Shaping a minibinder for a hydrogenase maturation protease

The target was a hydrogenase maturation protease from Heimdallarchaeum. Its site was a largely helical surface, with a hydrophobic center and acidic residues along the rim.

Target sequence: MNKTLILSLGSRVMSDDAIGHVIVQNLQQKKVKADIIQLDTDIFKLNLFFDNHKRIIIIDAIQSSDSPGTVHVIPFHDFEKEIEGKIRGSHFLDMKEGLELLRIANSKIAEAEIFLVGIVIKKIELGTDLTPVLLKKIDEVCNIISDLII

Starting minibinder, 66 residues: RRRRRRRRSRSRSRRERRRRFLRMLEPKIEEYPAEVQEALDRGDHEEYEQAKKLLRLLLALYKRLQ

Predicted complex (target, then binder):
Amino acid sequence: MNKTLILSLGSRVMSDDAIGHVIVQNLQQKKVKADIIQLDTDIFKLNLFFDNHKRIIIIDAIQSSDSPGTVHVIPFHDFEKEIEGKIRGSHFLDMKEGLELLRIANSKIAEAEIFLVGIVIKKIELGTDLTPVLLKKIDEVCNIISDLII
Amino acid sequence: RRRRRRRRSRSRSRRERRRRFLRMLEPKIEEYPAEVQEALDRGDHEEYEQAKKLLRLLLALYKRLQ
């Protein structure tokens, strides 16, 4: 029984917005000890795959003033603080609100440790490949996530 | 007077949080019945069951916020 659920958010066809899915595909190849799911942008779908996990790791592209490729590991209790001017986008706000609702709906989700592994991106464009900056970060991000698996 | 301001601030914050939650839920509750029907029309059994489960979750949450 895996204690960790890893999920990626984002469009699968929108260039750097797909970075979370690329990371998840790399983790799957490494056969890490976690349940791994790719979602679109609907965080409520987490409820379909949650099965008493103790840790939930969410991988998503974020926008901030930091340079593209910067990696943030943000525990859920810090989400509100990070919204106040460092991390932008409806994606992150919707994720926070949806997670709060999911925690209300399911006490086991409320008991789980939730982390966002956010990768800073600059641009979202249909049909383009990942930028070289992000490609170079994939291994680093995978190592960070592997260290969070329990 | 200090306690009064704290209670008003907490009440106002709860109303704002509830309002944000409802704004997130209401469009999804309006959209998911069509998604259930579309999955049924396509014969996609897995998508149909998932859409129904999500709609039930969203409705249960909406009811709790009333």

Target residues Phe44, Leu48, Leu101 and Ile104 formed the center, bordered by Asp42, Asp94, Glu97 and Glu100. All structures and outcomes here came from comparing computed models, with nothing measured. Each variant was built on the parent, the best design so far, and its replacements were dropped unless noted.

The first variant changed binder leucine 54 to arginine and leucine 57 to valine, both in helix 2. Leu54 had rested on target Phe44, Lys45 and Leu48, and Leu57 on Asn47. Against the parent, predicted binding was far weaker. The binder could not be placed reliably, perhaps because a charge now faced hydrophobic surface.

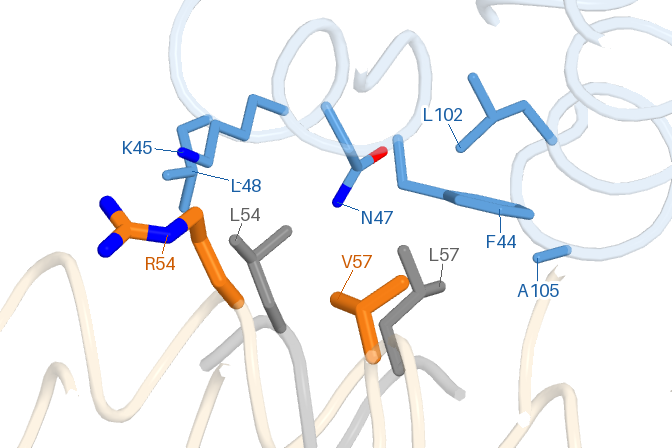
Leucine 54 to arginine and leucine 57 to valine near target Phe44 and Asn47, with old side chains gray, new ones orange and target residues blue. Dashes in these pictures mark polar contacts in a single prediction; the description keeps to bonds found in a majority of the models.

In helix 1, phenylalanine 21 went to isoleucine and methionine 24 to leucine. Phe21 had touched target Glu97, Glu100 and Leu101, while Met24 met Phe44, Asp94, Glu97 and Gly98. This binder was expected to bind less avidly than the parent. Ile21 lost Glu100 and Leu24 lost Gly98, suggesting that the shorter pair covered less of the site.

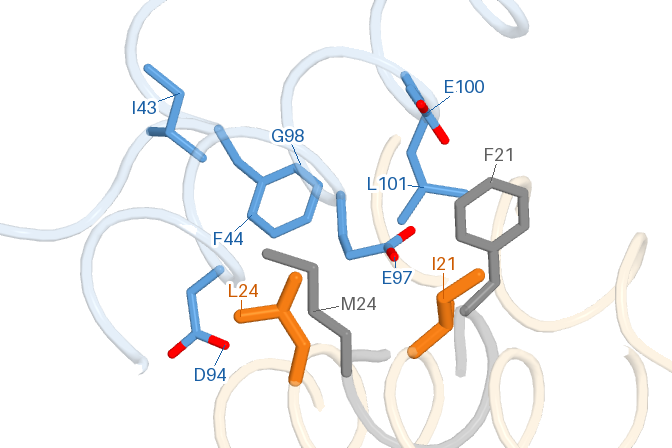
Phenylalanine 21 to isoleucine and methionine 24 to leucine near target Glu97, Gly98 and Glu100.

Next came arginine 17 to asparagine and leucine 58 to glutamate. Arg17 had formed a salt bridge with target Glu100, and Leu58 had leaned on Phe44. The target was predicted to find this a much looser partner. No dependable complex emerged; a carboxylate near Phe44 and acidic Asp42 was plausibly unwelcome.

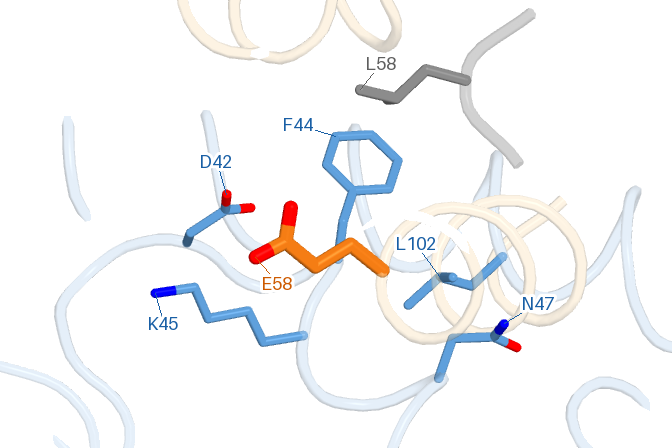
Leucine 58 to glutamate, overlaid on the parent's pose, near target Asp42 and Phe44.

Phenylalanine 21 to lysine was paired with leucine 65 to methionine. Phe21 had lain across target Glu97, Glu100 and Leu101, while Leu65 only grazed Leu101. Modelled binding was tighter, and this variant became the parent. Lys21 formed salt bridges with both glutamates while still touching Leu101, and Met65 settled against Leu101 and Ile104. Charge matching, fuller packing or both could have helped.

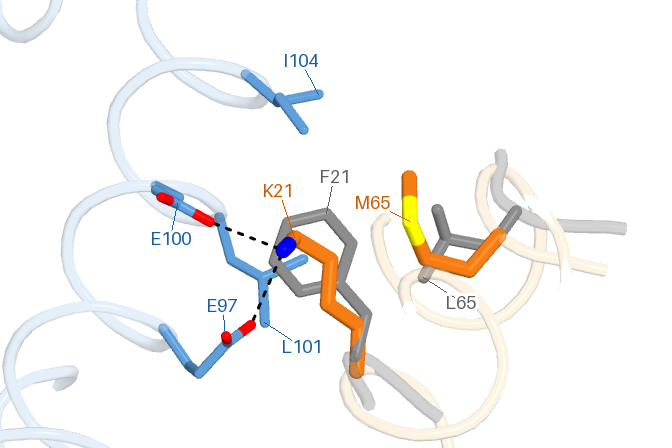
Phenylalanine 21 to lysine and leucine 65 to methionine near target Glu97, Glu100 and Ile104.

Leucine 54 to lysine and leucine 58 to arginine altered two neighbors of target Phe44. The binder was expected to hold far less avidly than the parent. Its placement became uncertain, probably because charged groups are costly to bury against a nonpolar patch.

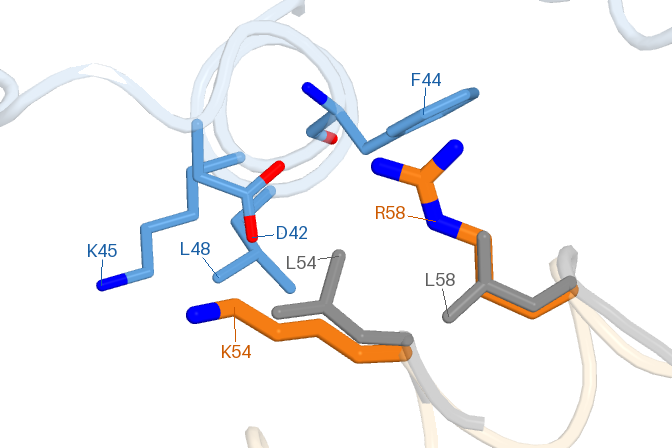
Leucine 54 to lysine and leucine 58 to arginine, overlaid on the parent's pose, near target Phe44.

Another variant took lysine 28 to tyrosine and arginine 64 to tyrosine. Lys28 had paired with target Asp42 and touched Phe44, and Arg64 had hydrogen bonded to the Ile104 backbone. The prediction was an essentially unchanged partner. The tyrosines lay against those same residues, so ring packing may have offset the lost polar bonds.

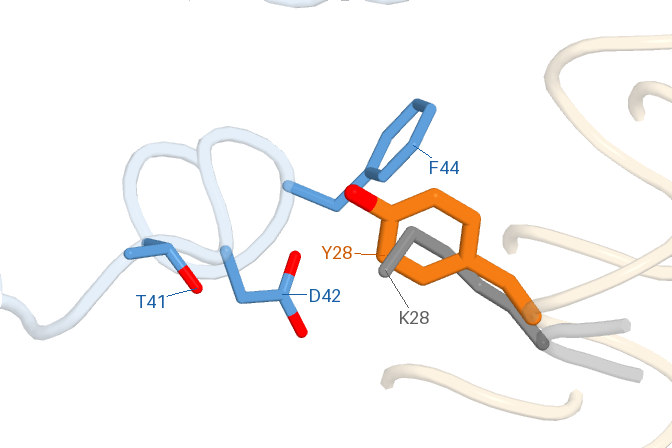
Lysine 28 to tyrosine near target Asp42 and Phe44.

Glutamine 50 to alanine came with methionine 65 to glutamine. Gln50 had touched target Leu48, and Met65 both Leu101 and Ile104. Computed binding was far weaker than the parent's. Ala50 kept Leu48, but Gln65 lost Ile104. A polar amide may suit that spot poorly, though the contacts hardly explained so large a drop.

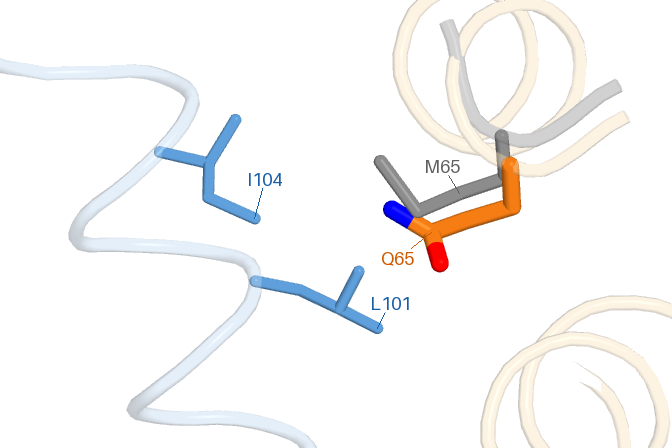
Methionine 65 to glutamine near target Leu101 and Ile104.

Leucine 25 then went to proline and arginine 64 to lysine. Leu25 had spanned target Phe44 and Leu101, and Arg64 had bonded to the Ile104 backbone. Much less avid binding was expected. No trustworthy arrangement was found, and proline may have both distorted helix 1 and removed packing.

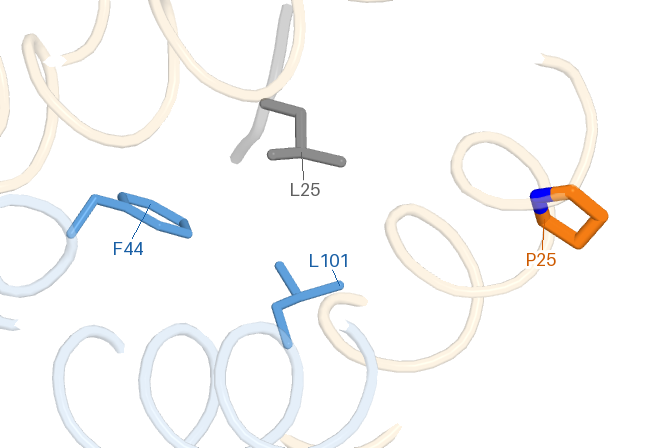
Leucine 25 to proline, overlaid on the parent's pose, near target Phe44 and Leu101.

Leucine 54 to tryptophan accompanied methionine 65 to valine. Leu54 had met target Phe44, Lys45 and Leu48, and Met65 had met Leu101 and Ile104. The modelled result was a far looser partner, with no clear docking position. Both newcomers were hydrophobic, which pointed to shape, perhaps tryptophan's bulk.

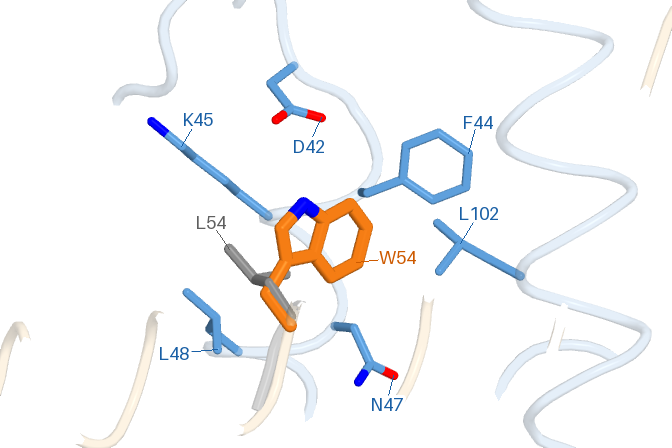
Leucine 54 to tryptophan, overlaid on the parent's pose, near target Phe44 and Leu48.

Tyrosine 32 to leucine was combined with leucine 58 to lysine. Tyr32 had hydrogen bonded to target Asp42, and Leu58 had touched Phe44. Versus the parent, predicted binding was far weaker. The complex was uncertain, possibly because leucine cannot make that bond and lysine brought charge to Phe44.

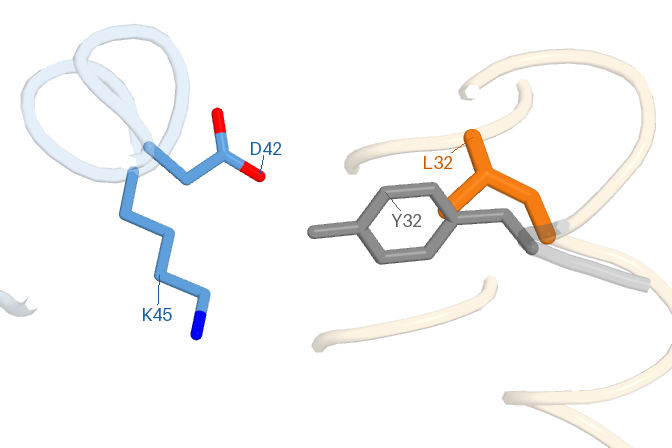
Tyrosine 32 to leucine, overlaid on the parent's pose, near target Asp42 and Lys45.

Arginine 20 went to serine and lysine 21 back to phenylalanine. Both had formed salt bridges with target Glu97, and Lys21 also with Glu100. This binder was expected to bind less avidly. Ser20 hydrogen bonded to Glu97 and Phe21 resumed its earlier packing, apparently poor substitutes for paired charges.

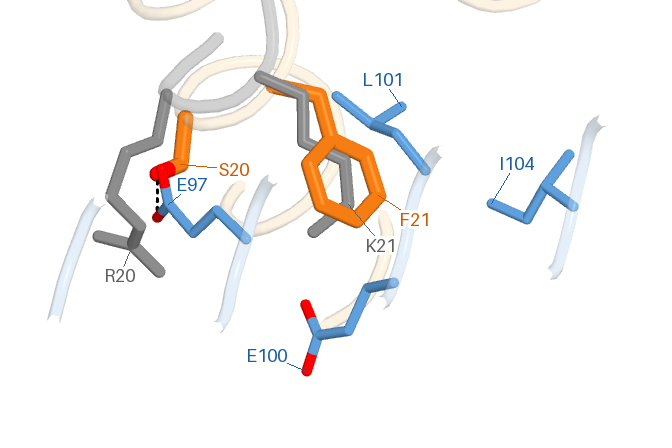
Arginine 20 to serine and lysine 21 to phenylalanine near target Glu97 and Glu100.

Lysine 21 to arginine came with leucine 25 to glycine. Lys21 had bridged target Glu97 and Glu100, and Leu25 had covered Phe44 and Leu101. The target was predicted to find this a much looser partner. The binder had no reliable position. Since arginine kept the charge, the likelier cause was glycine, which lacks a side chain and destabilizes helices.

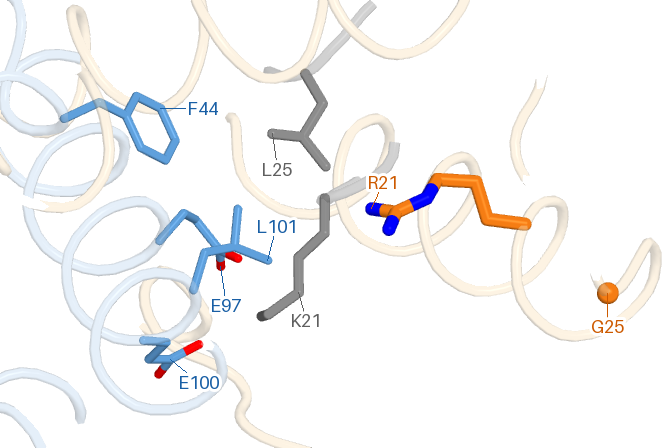
Lysine 21 to arginine and leucine 25 to glycine, overlaid on the parent's pose, near target Phe44 and Glu97.

Arginine 20 to threonine and lysine 21 to histidine again changed the partners of target Glu97 and Glu100. Computed binding was weaker than the parent's. Thr20 touched Glu97 and His21 hydrogen bonded to both glutamates, suggesting that this rim preferred positive charge to polarity alone.

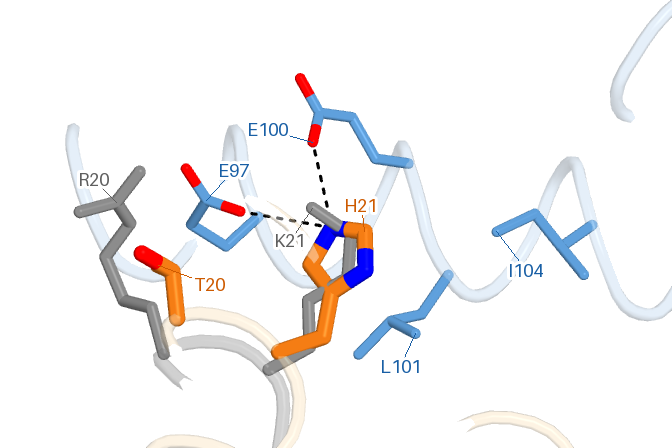
Arginine 20 to threonine and lysine 21 to histidine near target Glu97 and Glu100.

Leucine 25 to valine was tried with glutamine 50 to asparagine. Leu25 had sat against target Phe44 and Leu101, and Gln50 against Leu48. Less avid binding was expected. Asn50 kept its contact, but Val25 only brushed its partners and was probably too short.

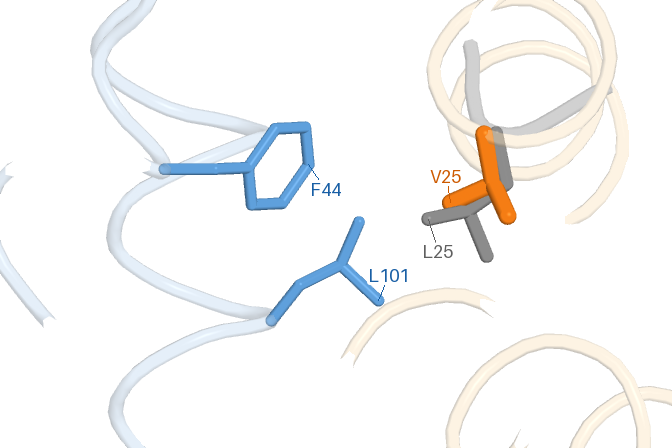
Leucine 25 to valine near target Phe44 and Leu101.

Methionine 24 to leucine returned alongside leucine 54 to isoleucine. Both had touched target Phe44, with Met24 also on Asp94, Glu97 and Gly98, and Leu54 on Lys45 and Leu48. The prediction was a tighter partner, which became the parent. The Gly98 and Lys45 contacts dropped away, while binder Arg20 added packing against Glu97. That did not clearly explain the gain, and Leu24 had earlier appeared in a losing pair.

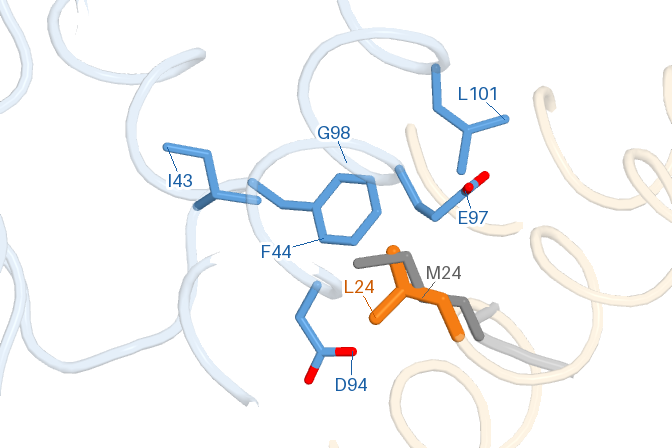
Methionine 24 to leucine near target Phe44, Asp94 and Glu97.

Leucine 24 to phenylalanine joined leucine 58 to arginine. Both leucines had contacted target Phe44, and Leu24 also Asp94 and Glu97. Modelled binding was weaker than the new parent's. Arg58 touched Phe44 and formed a salt bridge with Asp42, but binder Tyr32 lost its bond there, and Phe24 and Leu25 were off Phe44. The bridge apparently could not repay those losses.

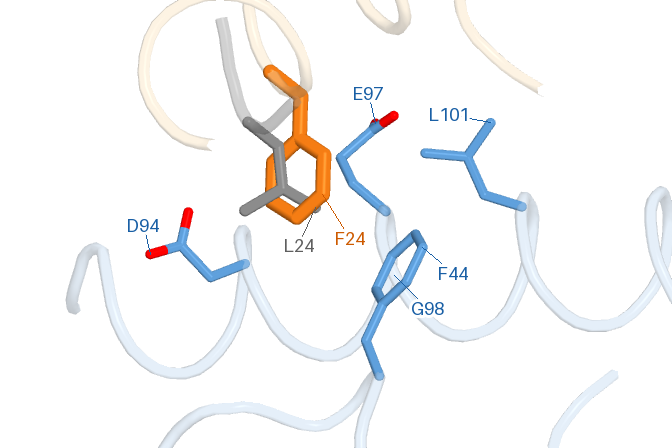
Leucine 24 to phenylalanine near target Phe44, Gly98 and Leu101.

Leucine 57 went to methionine and arginine 64 to tyrosine. Leu57 had touched target Asn47, and Arg64 had held Ile104. This binder was expected to bind about as avidly as the parent. Met57 also reached Phe44, Leu102 and Ala105, but Tyr64 lacked the backbone bond and binder Met65 left Leu101, so the changes may have cancelled.

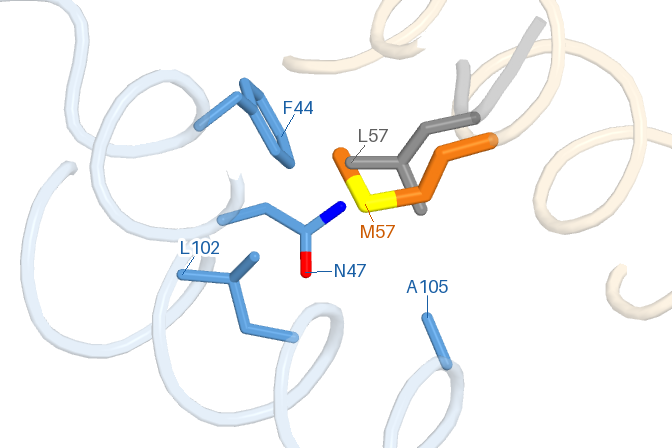
Leucine 57 to methionine near target Phe44, Asn47, Leu102 and Ala105.

Proline 27 to arginine and leucine 40 to lysine changed helix 1 residues that had made no consistent target contact. The target was predicted to find this a tighter partner, and both replacements were kept. Arg27 formed a salt bridge with target Asp94, while Lys40 remained unengaged. The bridge or a steadier helix without proline may have helped, though neither replacement was tested alone.

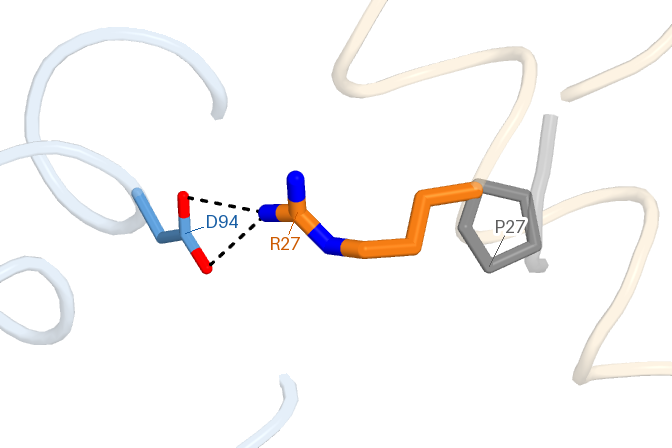
Proline 27 to arginine near target Asp94.

That variant was the best overall, predicted to bind far better than the start. It carried Lys21, Leu24, Arg27, Lys40, Ile54 and Met65.

Final sequence: RRRRRRRRSRSRSRRERRRRKLRLLERKIEEYPAEVQEAKDRGDHEEYEQAKKILRLLLALYKRMQ

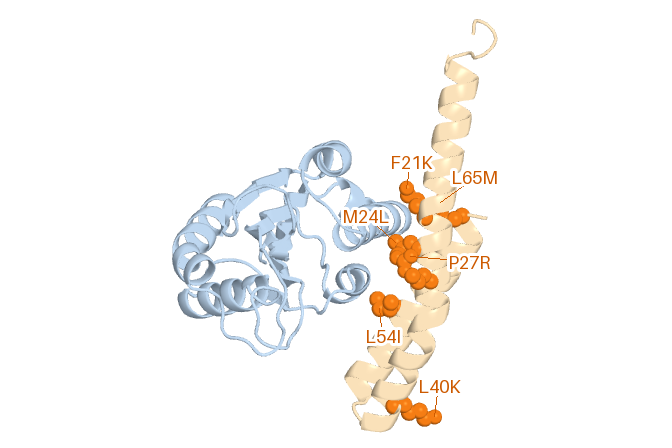
The final complex, with the target pale blue, the binder pale orange and side chains that differ from the start as orange spheres.

For this target, the predictions favored medium-sized hydrophobic side chains at binder positions 24, 25, 54 and 58 around target Phe44, with binder Leu61 and Met65 covering Leu101. Along the rim, they favored positive residues at binder positions 20, 21 and 27, facing target Glu97, Glu100 and Asp94, while binder Tyr32 bonded to Asp42. Positions 28, 57 and 64 tolerated some change. Although replacements always came in pairs, the models argued against charge at 54 or 58, great bulk at 54, proline or a short residue at 25, glutamine at 65, and giving up the positive pair at 20 and 21.